The target was the ribosomal silencing factor RsfS from Bacteroidota.

Target sequence: MNKNEKITEKTKTAILEGIQKIKGKDITIIDLNTIHYTECGYFIICHGTSSTQVNSIARSVEETVKKETGEDAWHVEGMQNSIWVLLDFGEIVVHVFHQQARQFYNLEELWADAKFIKIDSEN

Starting nanobody binder, numbered sequentially: EVQLVESGGGLVQPGRSLTLSCAASGFTVSYALAGWYRQAPGKQRELVAAILSRGTSYADSVKGRFTISRDNAKNSIYLQMNSLRPEDTALYYCAAFLFSDPGDYWGQGTQVTVSS

Modelled complex:
């Protein structure tokens, strides 16, 4: 659908805002569009330092995306444990990690050939 | 309850193709981080290909020759291996990480041998 690019950018912006409100750390966008065999356009990855913060970041992302775009996540996994929460918005999949889980699974290494965009964690 | 069962390995000549299958039970592959790993004798286990949601990644040594895929209806993960080389000889494992029961789960492995 031709309007998906505009919706995707609006959704990306809302996701970033939702993460930043709760001070999610080391926000990284993995642009998967540079990999020809993928069905998903972006991963957005961040972490919190406690499972409570991870849960709060994930809820803030859902709420902010809903408020700004009207979209609900297509699917959410991992909220109960809040060790690694996946929020699927279709073109964009958000990964909110506990800091230790992020280091262990190291998704950035798995997709090292993709384009990486780091969002500065100012303030 | 969580099980991963690989199949499709065998002895093949260089340049031929194989398809590996990994049937999953006890969880849904659509949302797992899943992948194929291999271990040659005397070497460390290495990642071959990974899939997470709809994103895929490949080791440099297999790019353009191997393709990972998922069939959600069969709850299965596949590895299409084309243009096989002797250095692809290894025990191939299917592995998954599950959000609902965090931890790494591994199959028993299926042997692939590429020899003249």

Every structure and outcome below was computed, and none was confirmed by experiment.

## Variant 1: position 97

Phe97→Met altered a residue in the binder's CDR3 loop that lay against target Trp84 and Tyr105. Predicted binding was flat against the starting design, which remained the parent. Methionine kept only the Tyr105 contact, while the backbone of binder Leu98 gained a hydrogen bond to that tyrosine. An aromatic ring therefore seemed dispensable here.

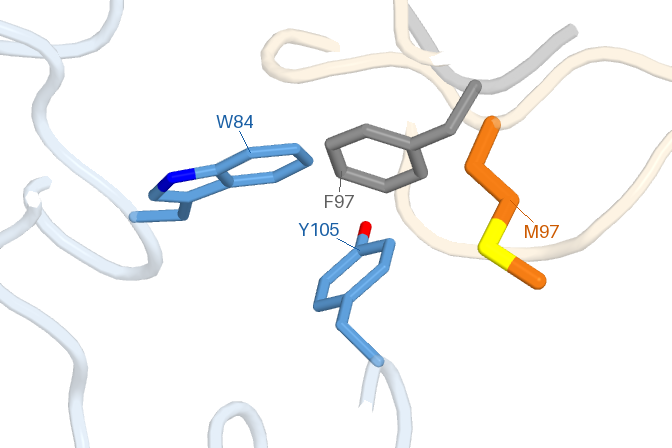
Phe97→Met beside target Trp84 and Tyr105, with the old side chain gray, the new one orange and target residues blue. The close-ups each come from a single predicted structure, whose polar contacts are dashed; a bond that most other predictions lack is treated as absent in the text.

## Variant 2: position 57

Ser57→Thr added a methyl group in CDR2, where serine hydrogen-bonded to the backbone of target Leu110 and touched Trp111. Calculations indicated that the edit favored complex formation, and this variant became the parent.

Threonine kept both interactions. In CDR3, the backbones of Leu98 and Asp101 gained hydrogen bonds to target Tyr105, and binder Pro102 met target Phe104. The branched side chain may have steadied the binder while preserving a useful hydroxyl.

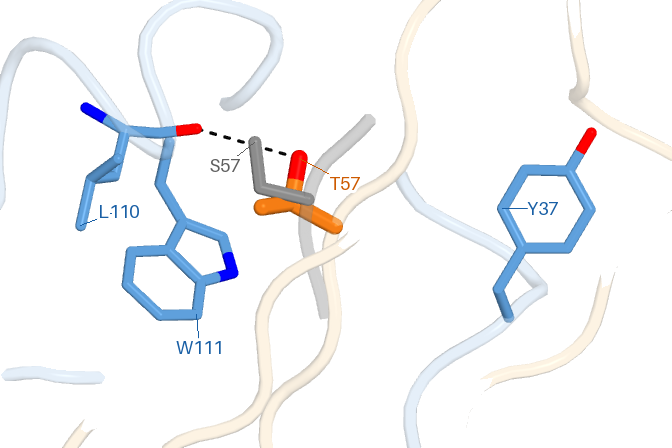
Ser57→Thr with target Tyr37, Leu110 and Trp111.

## Variant 3: positions 52 and 98

Leu52→Val came with Leu98→Tyr. Leu52, in CDR2, sat among target Phe43, Trp84, His95, Leu107 and Trp111, while Leu98, in CDR3, bonded through its backbone to target Tyr105. Relative to the parent, the pair was predicted to bind worse and was dropped.

The new tyrosine kept the backbone bond, but the shorter valine no longer reached target Leu107, and binder Tyr31 and Asp101 also lost contacts. An underfilled hydrophobic patch was a plausible cause, though neither edit was tested alone.

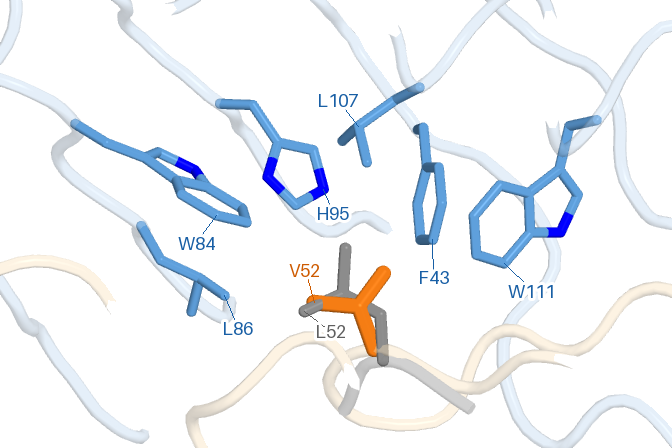
Leu52→Val among target Phe43, Trp84, Leu86, His95, Leu107 and Trp111.

## Variant 4: positions 52 and 54

Leu52→Trp enlarged that same leucine, and Arg54→Phe replaced a CDR2 neighbor. The arginine formed a salt bridge with target Asp88, touched Cys40, and hydrogen-bonded with Thr38, Glu39 and Gly90. The variant was modelled as a far weaker binder than the parent and was discarded.

No reliable bound arrangement emerged. Tryptophan may have crowded the patch, and phenylalanine could not supply a salt bridge, but their effects could not be separated.

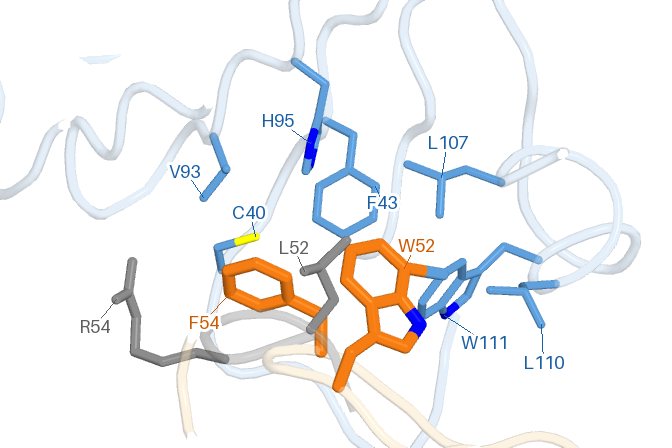
Leu52→Trp and Arg54→Phe with target Cys40, Phe43, Val93, His95, Leu107, Leu110 and Trp111.

## Variant 5: positions 31 and 54

Tyr31→Lys was paired with Arg54→Phe. Tyr31, in CDR1, rested on target His75, Glu77, Leu86 and Asp88, hydrogen-bonding to the same aspartate that the arginine engaged. Together, the edits appeared to disfavor predicted binding strongly, so the parent stayed.

The binder again could not be placed with confidence. Lysine might seem suited to these acidic neighbors, but it apparently could not make up for losing both the tyrosine and the arginine.

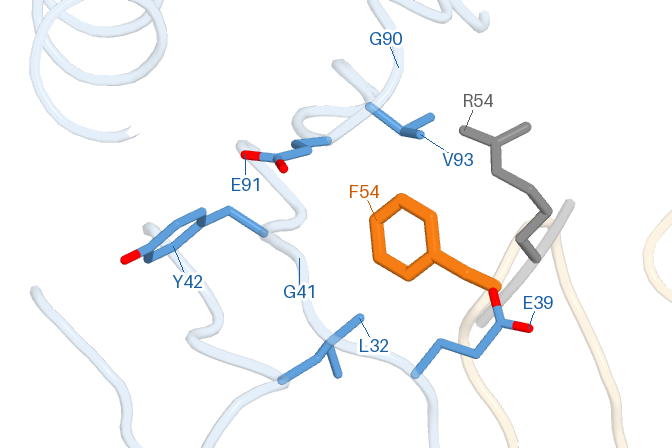
Arg54→Phe with target Leu32, Glu39, Gly41, Tyr42, Gly90, Glu91 and Val93.

## Variant 6: position 99

Phe99→Arg put a charge in CDR3 where a ring had covered target Glu77, Trp84 and Leu86. Computed binding was sharply down against the parent, and the edit was left behind.

In a shifted pose, arginine touched target Phe104 and bonded to its backbone, while binder Arg54 and Thr57 lost hydrogen bonds. Despite the nearby glutamate, the original site probably needed a nonpolar side chain.

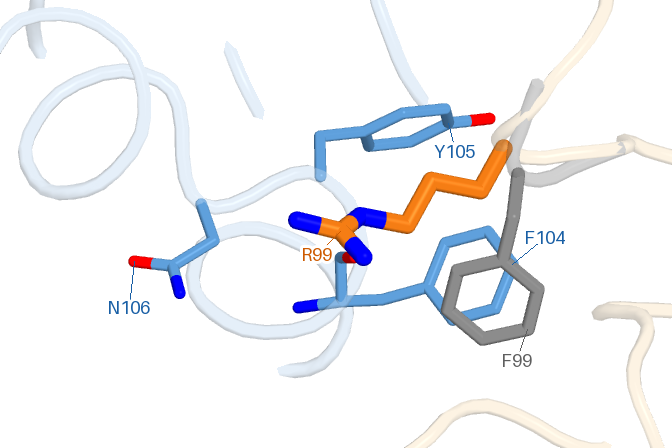
Phe99→Arg with target Phe104, Tyr105 and Asn106, the old binder laid onto the new pose.

## Variant 7: positions 97 and 99

Phe97→His and Phe99→Leu replaced CDR3 rings that, in this parent, touched target Tyr105 and the Glu77, Trp84 and Leu86 surface, respectively. The calculations favored complex formation with these edits, and both were carried forward.

Each new residue kept its predecessor's partners, although the backbone bonds from binder Leu98 and Asp101 to target Tyr105 disappeared. The contacts did not explain the gain, but leucine did preserve the nonpolar packing that arginine had abandoned.

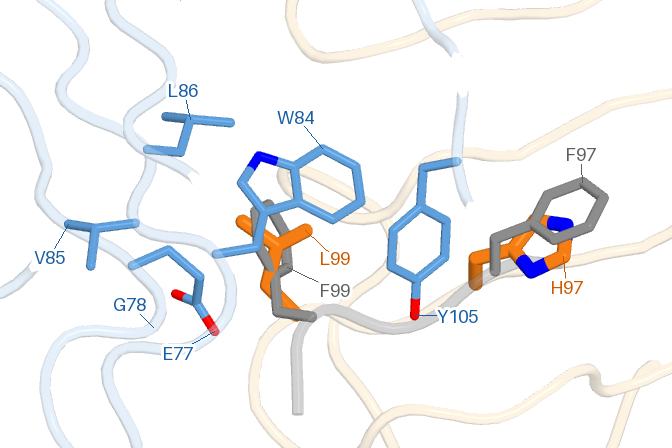
Phe97→His and Phe99→Leu with target Glu77, Gly78, Trp84, Val85, Leu86 and Tyr105.

## Variant 8: position 100

Ser100→Ala removed the hydroxyl from a CDR3 residue that only grazed target Glu77 and Asn81. The variant was expected to bind about as well as the parent, which was retained. Alanine's backbone hydrogen-bonded to target Asn81, and binder Pro102 met target Ile83, a reminder that added contacts need not improve a prediction.

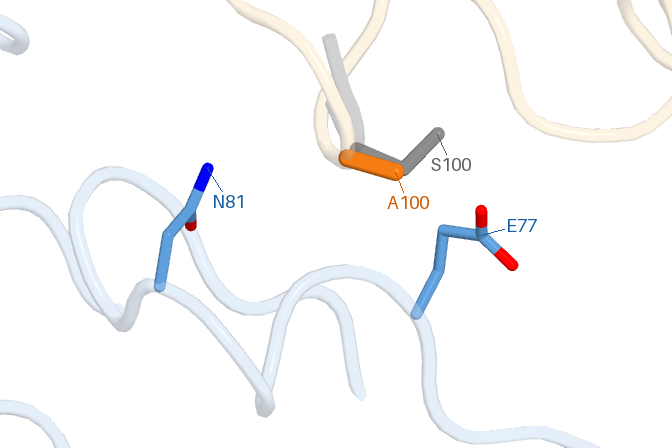
Ser100→Ala near target Glu77 and Asn81.

## Variant 9: position 57

Thr57→Tyr enlarged the CDR2 residue that nestled against target Leu110 and Trp111 and bonded to the Leu110 backbone. Taken on its own, the edit heavily disfavored modelled binding and was not kept.

Tyrosine still touched both residues, but the hydrogen bond was gone. Serine and threonine had each made it, suggesting that this site needed a hydroxyl held close to the binder's backbone.

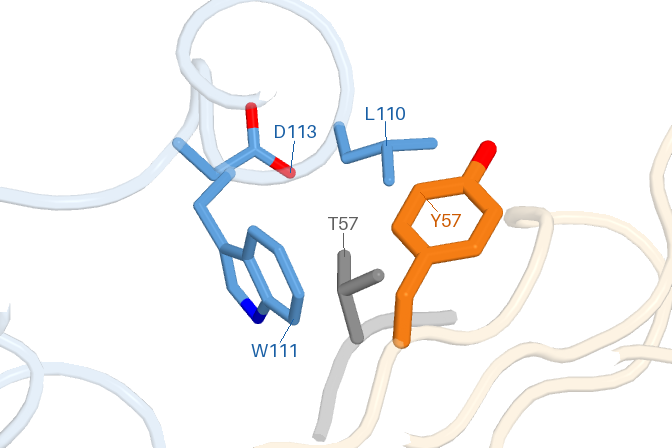
Thr57→Tyr with target Leu110, Trp111 and Asp113.

## Variant 10: positions 31, 52, 58 and 99

Tyr31→Trp, Leu52→Ile, Tyr58→Arg and Leu99→Thr came together. Binder Tyr31 bonded to target Asp88, both leucines contacted target Trp84 and its surroundings, and CDR2's Tyr58 brushed target Tyr37. Predicted binding fell far below that of the parent, which stayed.

Tryptophan hydrogen-bonded to target His75 instead of Asp88, isoleucine traded target Leu107 for Leu86, and arginine remained peripheral. Threonine kept only target Trp84. Lost packing at binder positions 31 and 99 may have mattered, but no single edit could be blamed.

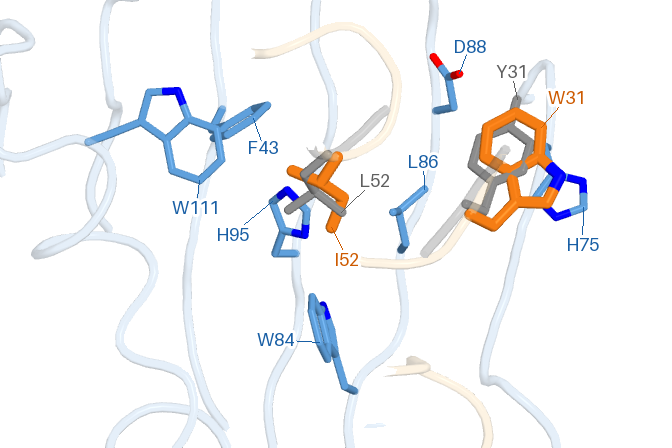
Leu52→Ile and Tyr31→Trp with target Phe43, His75, Trp84, Leu86, Asp88, His95 and Trp111.

## Variant 11: position 31

Tyr31→Asn shortened the CDR1 side chain spanning target His75, Glu77, Leu86 and Asp88. Calculations indicated that it strongly disfavored complex formation, so tyrosine was retained.

Asparagine bonded to target His75 and touched Glu77 but reached neither Leu86 nor Asp88, and binder Leu33 lost target Trp84. This isolated edit suggested that tyrosine's combination of a broad ring and a distant hydroxyl mattered.

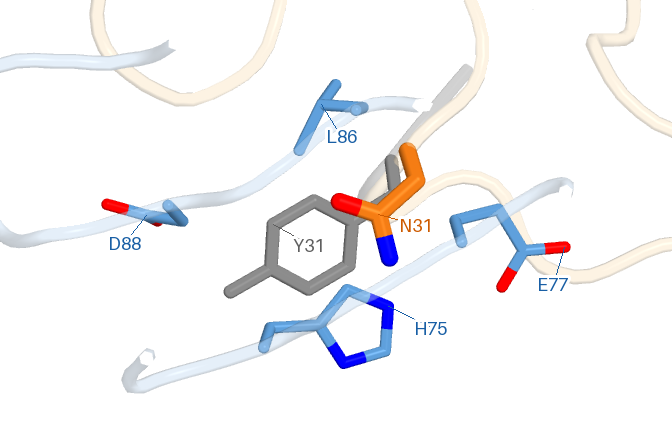
Tyr31→Asn with target His75, Glu77, Leu86 and Asp88.

## Variant 12: positions 58 and 103

Tyr58→Lys in CDR2 and Gly103→Arg in CDR3 replaced residues that lightly touched target Tyr37 and Tyr105, respectively. This variant was a weaker predicted binder than the parent and was set aside.

Lysine stayed in marginal contact, and arginine found no lasting partner. The contacts explained little, though added positive charge or the loss of glycine's flexibility could have contributed.

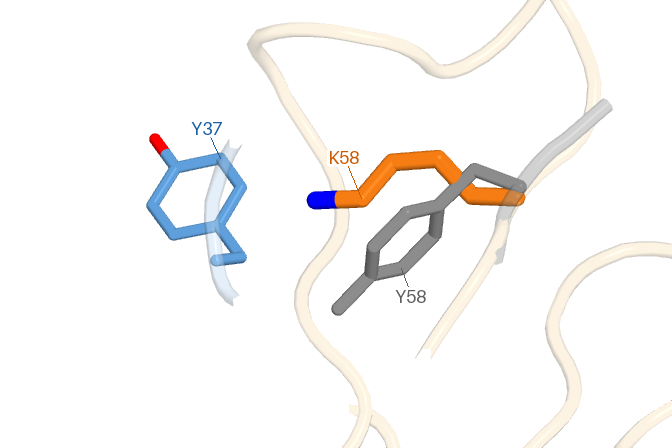
Tyr58→Lys near target Tyr37.

## Variant 13: position 53

Ser53→Val changed a CDR2 residue that scarcely reached target Asp88 and Val93. By itself, the edit appeared to favor computed binding, and it entered the parent.

Valine settled against target Leu86 and Val93. Its branched hydrocarbon probably filled nonpolar space that serine had left open, extending the packing beside binder Leu52.

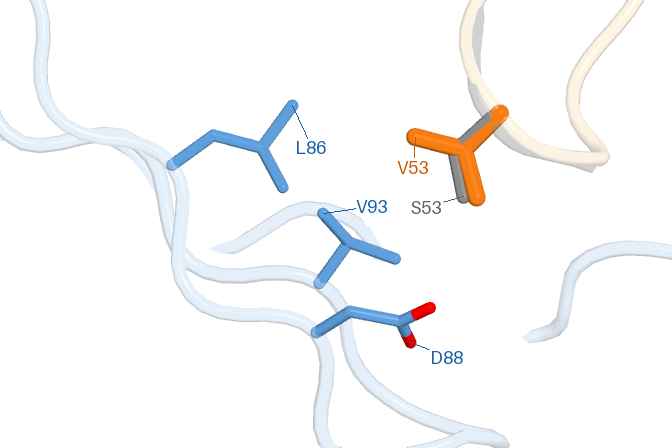
Ser53→Val with target Leu86, Asp88 and Val93.

## Variant 14: positions 31, 52, 57 and 98

This variant combined Tyr31→Asn, Leu52→Lys, Thr57→Met and Leu98→Val. The first three sites engaged target Asp88, the patch around Phe43 and the Leu110 backbone, respectively, while binder Leu98 had no stable contact. Modelled binding was far down, and the parent was unchanged.

The pose was too uncertain to interpret. Tyr31→Asn had already been costly alone, and putting a charge in the hydrophobic patch and removing threonine's hydroxyl may have added to the damage.

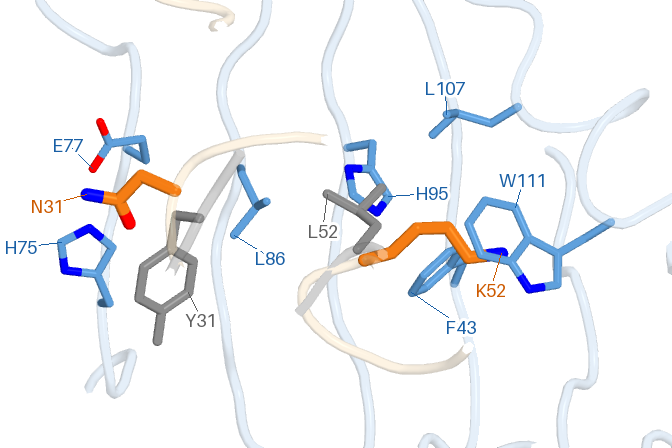
Leu52→Lys and Tyr31→Asn laid onto the earlier design's pose, with target Phe43, His75, Glu77, Leu86, His95, Leu107 and Trp111.

## Variant 15: position 30

Ser30→Glu added a negative charge at a CDR1 site with no persistent target contact. According to the calculations, it favored complex formation, and the variant became the parent.

Glutamate found no steady partner either, although binder Leu33 regained contact with target Trp111. An indirect effect on loop shape or electrostatics was possible, but the cause remained unclear.

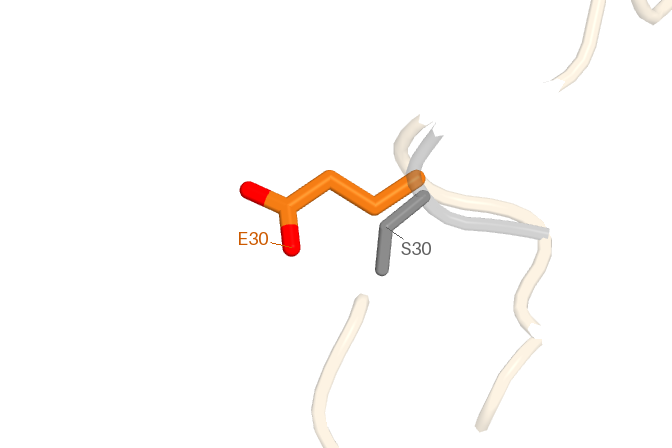
Ser30→Glu, with no target residue close enough to draw.

## Variant 16: positions 34, 55, 98 and 102

Ala34→Met, Gly55→Ala, Leu98→Asn and Pro102→Ala spanned all three binder loops. Ala34 had no steady contact, and Gly55 skimmed target Leu32, Thr38, Phe43 and Trp111. Both CDR3 residues grazed target Tyr105, the proline also brushing Asn81 and Ile83. Relative to the parent, the variant was predicted to bind better, and all four edits were kept.

Binder Ala55 now pressed against target Phe43 and Trp111, while the other new residues made little or no contact. Binder His97 gained a hydrogen bond to target Tyr105 and packing against Trp84, and binder Ser100 bonded to target Glu77. Either the added methyl or an adjusted CDR3 could have helped, but neither was isolated.

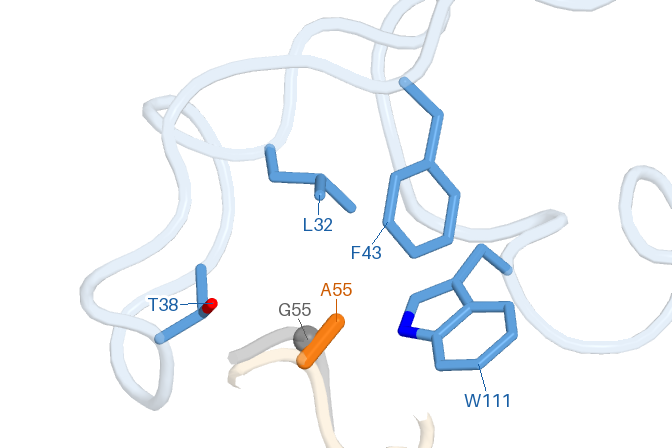
Gly55→Ala with target Leu32, Thr38, Phe43 and Trp111.

## Variant 17: position 100

Ser100→Tyr replaced a CDR3 serine that now hydrogen-bonded to target Glu77 and, through its backbone, to Asn81. The variant was about level with the parent in predicted binding and was not adopted. Tyrosine kept the backbone bond and exchanged target Glu77 for Gln80, apparently an even trade at a tolerant site.

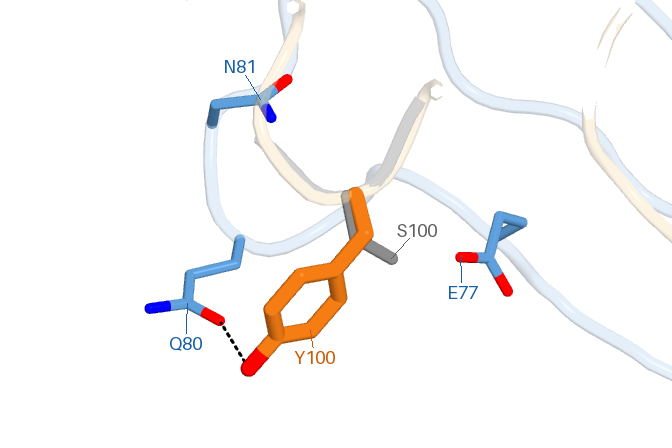
Ser100→Tyr with target Glu77, Gln80 and Asn81.

## Variant 18: position 29

Val29→Ile lengthened a CDR1 residue that had no consistent target partner. Taken alone, it appeared neutral for computed binding, so the parent stood. Isoleucine also stayed off the target, as might be expected of a conservative edit outside the contact surface.

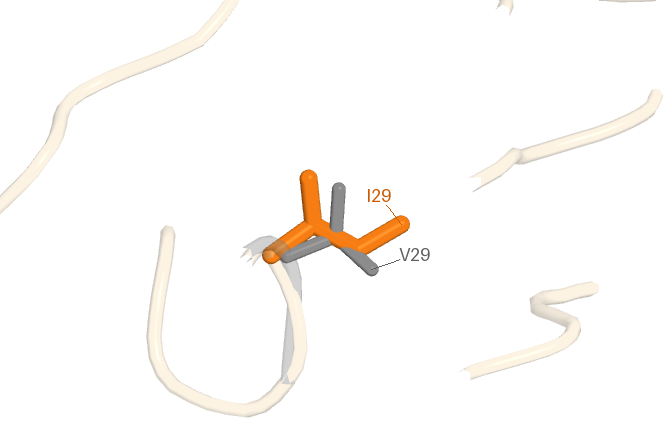
Val29→Ile, with no target residue near enough to show.

## The final design and what RsfS favored

The best design was variant 16, predicted to bind far better than the start and with a confidently modelled interface. It carried Ser30→Glu, Ala34→Met, Ser53→Val, Gly55→Ala, Ser57→Thr, Phe97→His, Leu98→Asn, Phe99→Leu and Pro102→Ala.

Final sequence: EVQLVESGGGLVQPGRSLTLSCAASGFTVEYALMGWYRQAPGKQRELVAAILVRATTYADSVKGRFTISRDNAKNSIYLQMNSLRPEDTALYYCAAHNLSDAGDYWGQGTQVTVSS

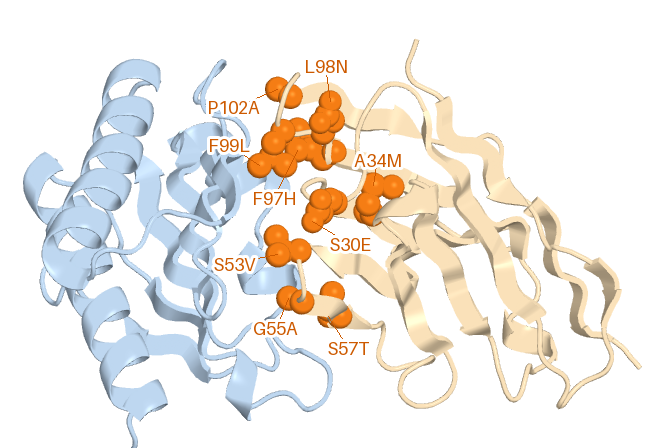
The final complex, with the target pale blue, the binder pale orange and side chains that differ from the start as orange spheres.

The predictions favored a CDR2 closely fitted to the target's hydrophobic surface. This meant leucine at binder position 52 among target Phe43, Trp84, Leu107 and Trp111, valine at position 53 against target Leu86 and Val93, and possibly alanine at position 55. Polar anchors surrounded this core. Binder position 57 favored a short hydroxyl side chain, preferably threonine, bonded to the target Leu110 backbone. Binder Tyr31 and Arg54 both engaged target Asp88, although the arginine was only ever replaced alongside another edit.

In CDR3, position 99 favored a nonpolar side chain such as leucine or phenylalanine over target Trp84 and Leu86, whereas binder positions 97 and 100 accepted varied residues. Glutamate at binder position 30 helped for no evident structural reason.

The predictions argued most directly against a short polar residue at binder position 31, a bulky ring at 57 and arginine at 99. Less certainly, because the edits came in groups, they discouraged resizing or charging position 52, removing the salt bridge at 54, and adding positive charges at 58 and 103.